Designing a minibinder against a flagellar FlgE domain protein

A tyrosine on a surface loop stands out at this site, with an isoleucine beside it and a second tyrosine and several charged residues nearby. The target is a flagellar basal body FlgE domain-containing protein from Colwelliaceae. All structures and outcomes here are computed, and none has been checked by experiment.

Target: MKKPLLVLSALIALTACNDSSSDVKEEVQETQEITVSLETNKVQLQFNLPASSEVLNTEEISLDDPLTYNASVSTYICEPSGEQALLHIYFLKREPQKWDVYYSLDDDLLDIDGGVIGGTGQNKATLEFDELGNFVRQVPYILNTTELQYPEKNYSIEFDFYSDSTTNLDENFTAKNLDSNGC

Starting binder: QYYFPVTKNLPPEFKSVTLEQKKELFRKFGFEVKEDGIVVLKDKEELRDFNSKMEKIWEKIKEIAKKN

The binder has 68 residues, so every residue numbered above 100 belongs to the target. The binder's first strand and following loop lie against Ile142, Asn144 and Tyr162, while its second helix runs from Asp113 past Tyr141 to Val136. Each design is built on the best so far, the reference, and compared with it.

The first design changes lysine 8 to aspartate and lysine 44 to leucine, and ranks worse. In the reference, loop residue Lys8 rests on Tyr162, and helical Lys44 pairs with Asp113 and hydrogen-bonds to the Thr145 backbone. Leucine can make neither bond, but the variant has no reliable placement to inspect.

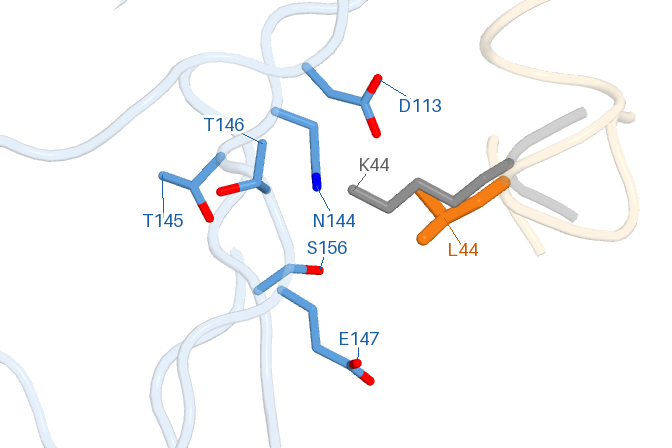
Lysine 44 to leucine near Asp113 and Thr145, with the old side chain gray, the new one orange and target residues blue. The close-ups each come from a single predicted structure, whose polar contacts are dashed; the text counts only contacts that most of the models share.

Changing phenylalanine 4 to tyrosine, glutamate 35 to aspartate and lysine 56 to glutamate is expected to enhance affinity. Tyr4, in the first strand, lies against Ile142 and Tyr162 just as phenylalanine does. The other two positions make no lasting contact before or after, so the contacts leave the gain unexplained. This becomes the reference.

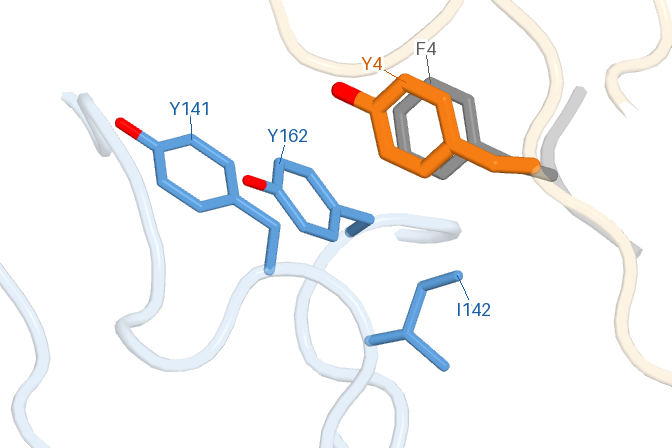
Phenylalanine 4 to tyrosine beside Tyr141, Ile142 and Tyr162.

Asparagine 9 to threonine with glutamate 55 to arginine gives a large predicted loss. Loop residue Asn9 normally touches Tyr162 and bonds to its backbone, while Glu55 on the second helix forms a salt bridge with Arg137. Arginine facing arginine plausibly repels, though the variant's position is too uncertain to confirm it.

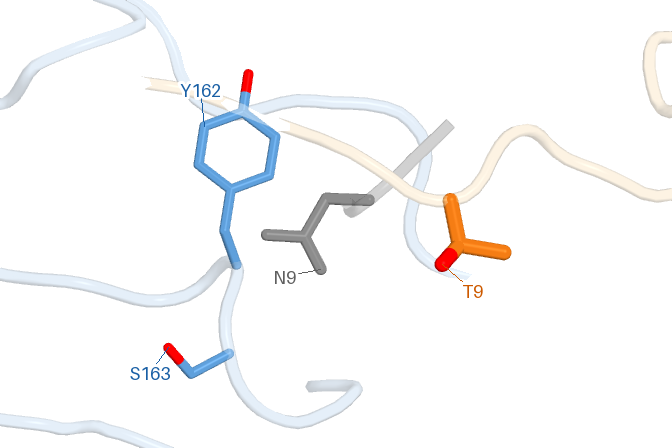
Asparagine 9 to threonine near Tyr162 and Ser163, overlaid on the reference pose.

With glutamate 45 to aspartate and leucine 47 to alanine, both in the second helix, the design is a better predicted binder. Position 45 stays off the target. Alanine keeps leucine's contact with Ile142 but gives up Asn144. Meanwhile Tyr2 reaches Glu158, Tyr3 makes a backbone hydrogen bond to Tyr162, and Pro5 settles against that ring. The smaller side chain may let the strand sit closer. Both replacements are kept.

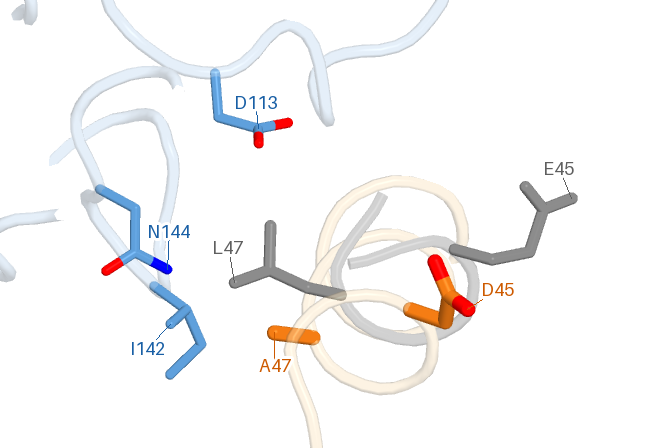
Leucine 47 to alanine and glutamate 45 to aspartate, with Asp113, Ile142 and Asn144.

Tyrosine 2 to phenylalanine, leucine 10 to phenylalanine and phenylalanine 50 to tyrosine together rank far worse. Position 2 loses its hold on Ile142, Asn144 and Glu158, suggesting that its hydroxyl suits this partly polar patch. Position 10 loses a glancing touch on Val136. Helical Tyr50 adds Tyr141 to its Ile142 contact and Lys8 meets Tyr162, but Tyr3 and Pro5 let go of Tyr162.

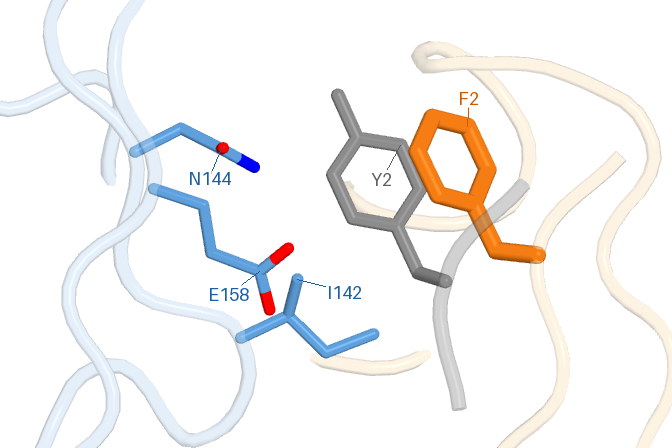
Tyrosine 2 to phenylalanine beside Ile142, Asn144 and Glu158.

A much poorer predicted binder results from asparagine 51 to glutamate and isoleucine 64 to leucine. Ile64 has no steady partner on the target, but Asn51, in the second helix, hydrogen-bonds to the backbone of Tyr141 and Ile142. Its amide can both donate and accept, whereas charged glutamate is longer and only accepts. That is the likelier cause, although no dependable complex emerges.

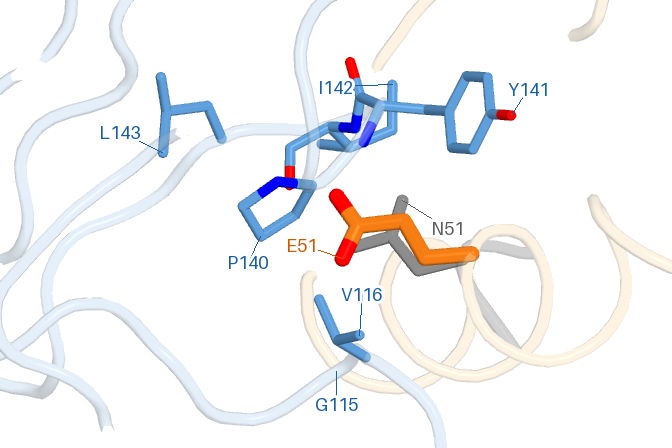
Asparagine 51 to glutamate near Gly115, Tyr141 and Ile142, overlaid on the reference pose.

Replacing tyrosine 4 with methionine and glutamate 55 with leucine is expected to reduce affinity sharply. In this reference, Tyr4 leans on Tyr141, and Glu55 bonds to both Tyr141 and Arg137. The variant lacks the ring and the carboxylate and cannot be placed with confidence, so either could be responsible.

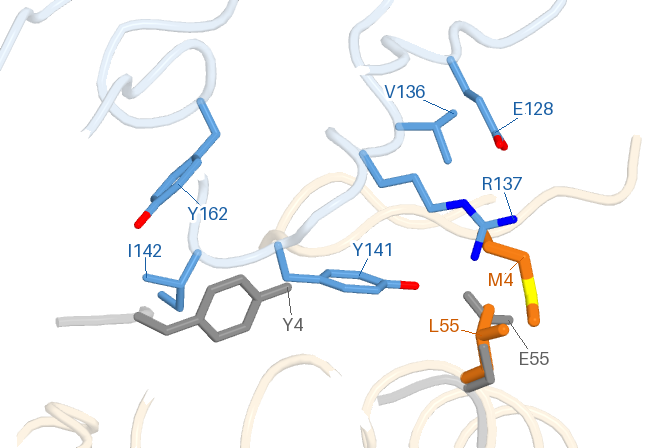
Tyrosine 4 to methionine and glutamate 55 to leucine near Arg137 and Tyr141, overlaid on the reference pose.

Lysine 23 to isoleucine with phenylalanine 50 to isoleucine brings a predicted gain. Position 23, in the first helix, stays clear of the target. Position 50 trades Ile142 for Tyr141, and the binder shifts. Tyr2 now hydrogen-bonds to Asn144, and Tyr4 to Glu158 and, through a backbone bond, Tyr141. The cost is the Tyr3 and Asn9 contacts with Tyr162 and the Glu55 bond to Tyr141. Removing bulk from the helix may again help seat the strand. This design takes over as the reference.

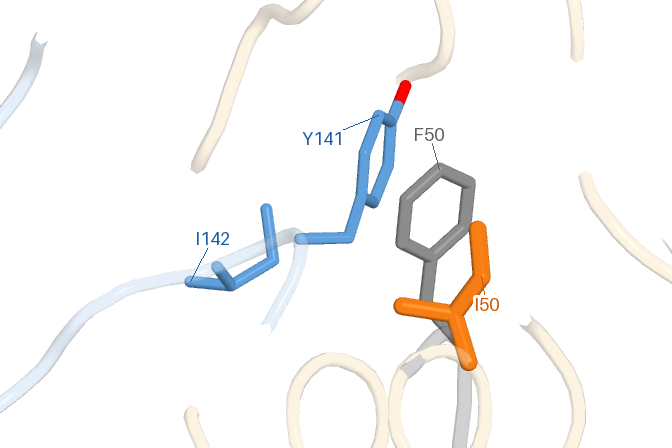
Phenylalanine 50 to isoleucine beside Tyr141 and Ile142.

The combination of tyrosine 4 to phenylalanine, lysine 8 to serine and proline 12 to lysine ranks far worse. Phe4 keeps Tyr141 and Tyr162 but loses Ile142, Asp160 and Glu158, whose hydrogen bond needs the hydroxyl. Serine only grazes Tyr162, whereas the longer Lys8 lies along Phe135 and Tyr162 and bonds to the latter's backbone. Loop position 12 loses faint contacts with Asp130 and Glu131.

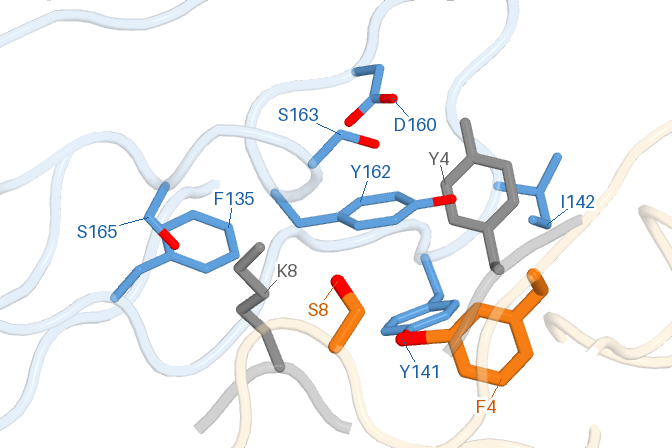
Tyrosine 4 to phenylalanine and lysine 8 to serine, with Phe135, Tyr141, Asp160 and Tyr162.

Alanine 47 to glutamate and tryptophan 58 to glutamate produce a steep predicted loss. In the reference, Ala47 touches Ile142, and Trp58, farther along the helix, covers Val136 and Arg137. Both replacements put charge into largely nonpolar packing, a reasonable explanation, though no trustworthy pose is available.

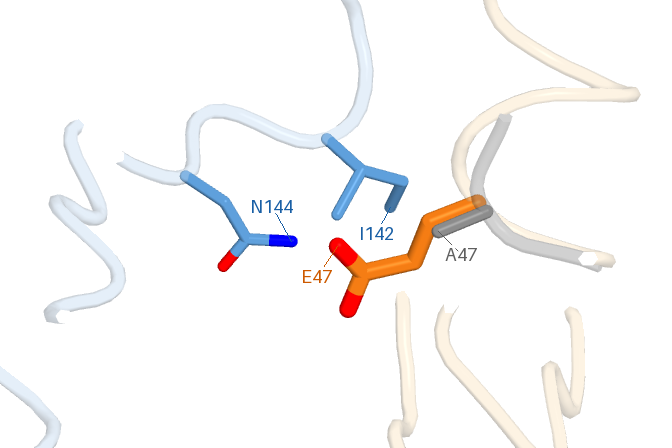
Alanine 47 to glutamate near Ile142 and Asn144, overlaid on the reference pose.

Tyrosine 4 to glutamine with lysine 8 to leucine makes a poorer predicted binder. Gln4 retains Tyr141, Ile142 and Tyr162, and adds a bond to the Tyr141 backbone, but no longer reaches Glu158 or Asp160. Leu8 leaves Phe135 and Tyr162. A new contact between Phe26 and Tyr141 apparently does not compensate.

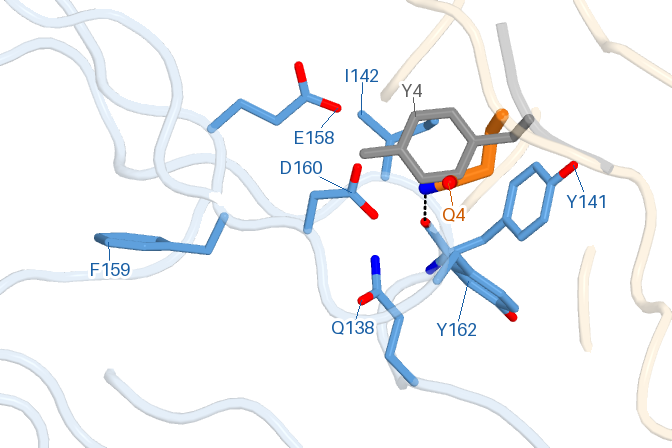
Tyrosine 4 to glutamine among Tyr141, Ile142, Glu158, Asp160 and Tyr162.

Affinity is expected to fall substantially with tyrosine 4 to tryptophan, alanine 47 to serine and asparagine 51 to glutamine. All three positions touch Ile142 in the reference. Tryptophan may crowd the site, serine adds polarity, and glutamine may overshoot the backbone groups Asn51 holds. With the binder's placement unresolved, these remain guesses.

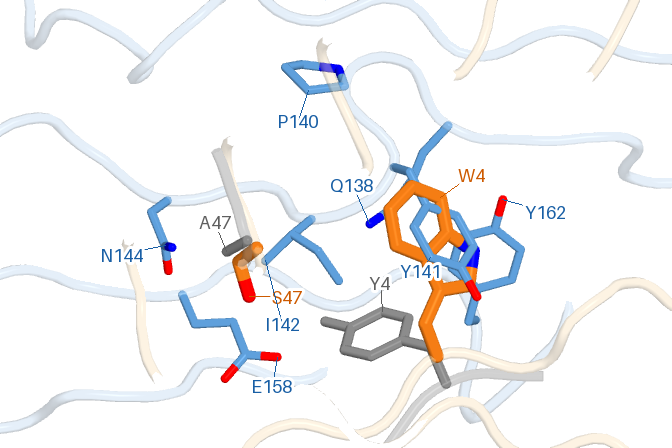
Tyrosine 4 to tryptophan and alanine 47 to serine near Tyr141, Ile142 and Asn144, overlaid on the reference pose.

Changing tyrosine 4 to leucine and proline 5 to valine ranks far worse. Both original strand residues make backbone bonds with Tyr141 and rest on Tyr162. Leucine cannot bond to Glu158, and valine relaxes proline's backbone constraint, but no convincing complex shows which matters.

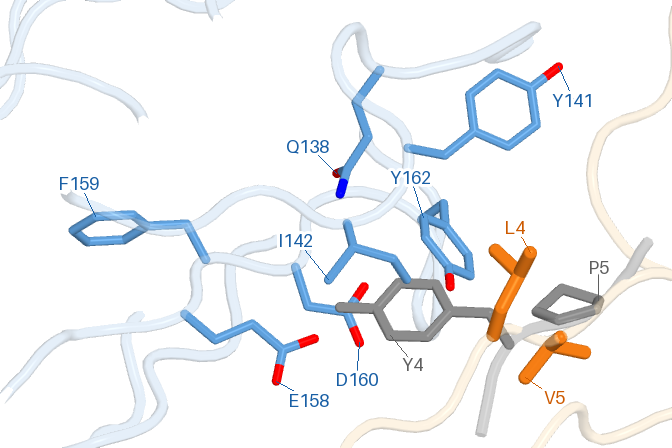
Tyrosine 4 to leucine and proline 5 to valine, with Tyr141, Glu158 and Tyr162.

Alanine 47 to leucine and isoleucine 50 to phenylalanine restore two starting residues, for a large predicted loss. Both lie on Ile142, position 50 having left Tyr141, and the binder shifts. Lys44 regains Asp113 and Thr145, and Trp58 meets Tyr141, but Tyr2 loses Asn144 and Glu158. This supports the idea that bulk here favors helix contacts at the strand's expense.

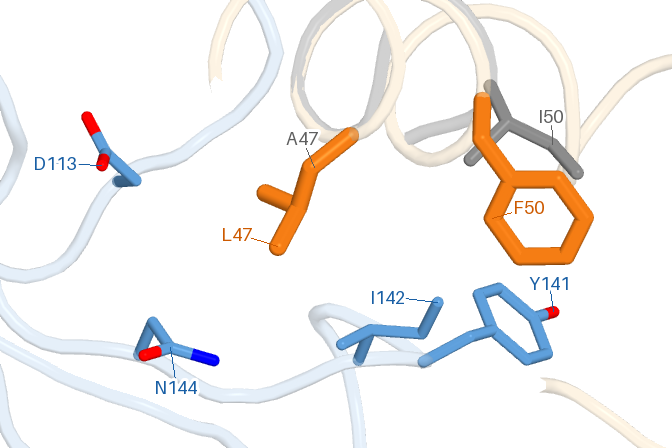
Alanine 47 to leucine and isoleucine 50 to phenylalanine near Tyr141 and Ile142, with the old binder overlaid on the new pose.

Proline 5 to lysine, proline 11 to serine and glutamate 13 to threonine yield a far poorer predicted binder. Lys5 merely brushes Tyr141, losing proline's backbone bond and its Tyr162 contact. In the loop, Ser11 keeps Val136 and bonds to Asp130, which Thr13 now skims. The binder shifts, bringing Phe26 onto Tyr141, while Tyr2 slips off Asn144 and Tyr4 loses its Glu158 packing and backbone bond to Tyr141. The strand's anchoring seems to outweigh the additions.

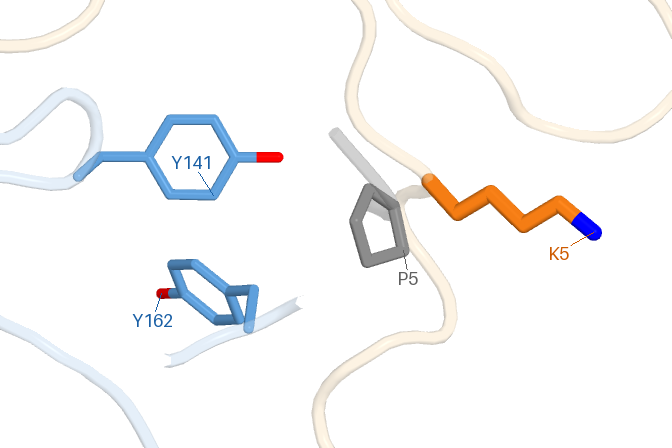
Proline 5 to lysine beside Tyr141 and Tyr162.

The best design is the eighth, which ranks far better than the start and has a confidently predicted interface. It carries Tyr4, Ile23, Asp35, Asp45, Ala47, Ile50 and Glu56.

Final binder: QYYYPVTKNLPPEFKSVTLEQKIELFRKFGFEVKDDGIVVLKDKDEARDINSKMEEIWEKIKEIAKKN

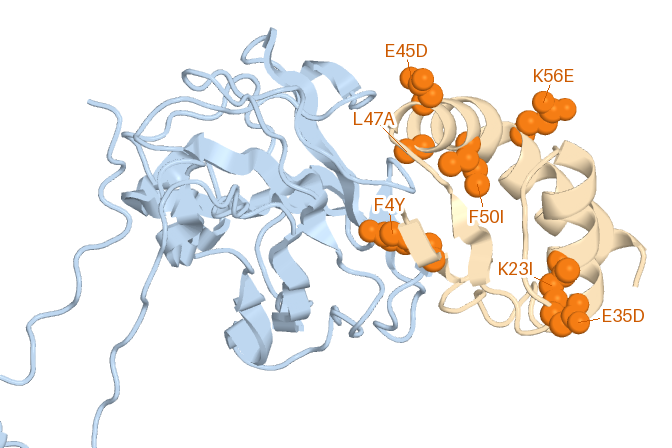
The final complex, with the target pale blue, the binder pale orange and changed side chains as orange spheres.

No replacement is tested alone, so individual preferences are inferences. The predictions favor a binder that holds Tyr141 and Ile142 with both strand and helix. On the strand, that means tyrosines at 2 and 4, offering rings for packing and hydroxyls for Asn144 and Glu158, then proline at 5. Lysine at 8 suits Phe135 and Tyr162. On the helix, they favor a small nonpolar residue at 47, isoleucine at 50, asparagine at 51 for the target's backbone, glutamate at 55 for Arg137, and tryptophan at 58 over Val136. Arg48 pairs with Asp113 and Met54 rests on Tyr141, though neither is varied. The predictions argue against bulk at 47 and 50 together, acidic residues at 47, 51 or 58, losing the negative charge at 55, and giving up the strand's tyrosines or proline.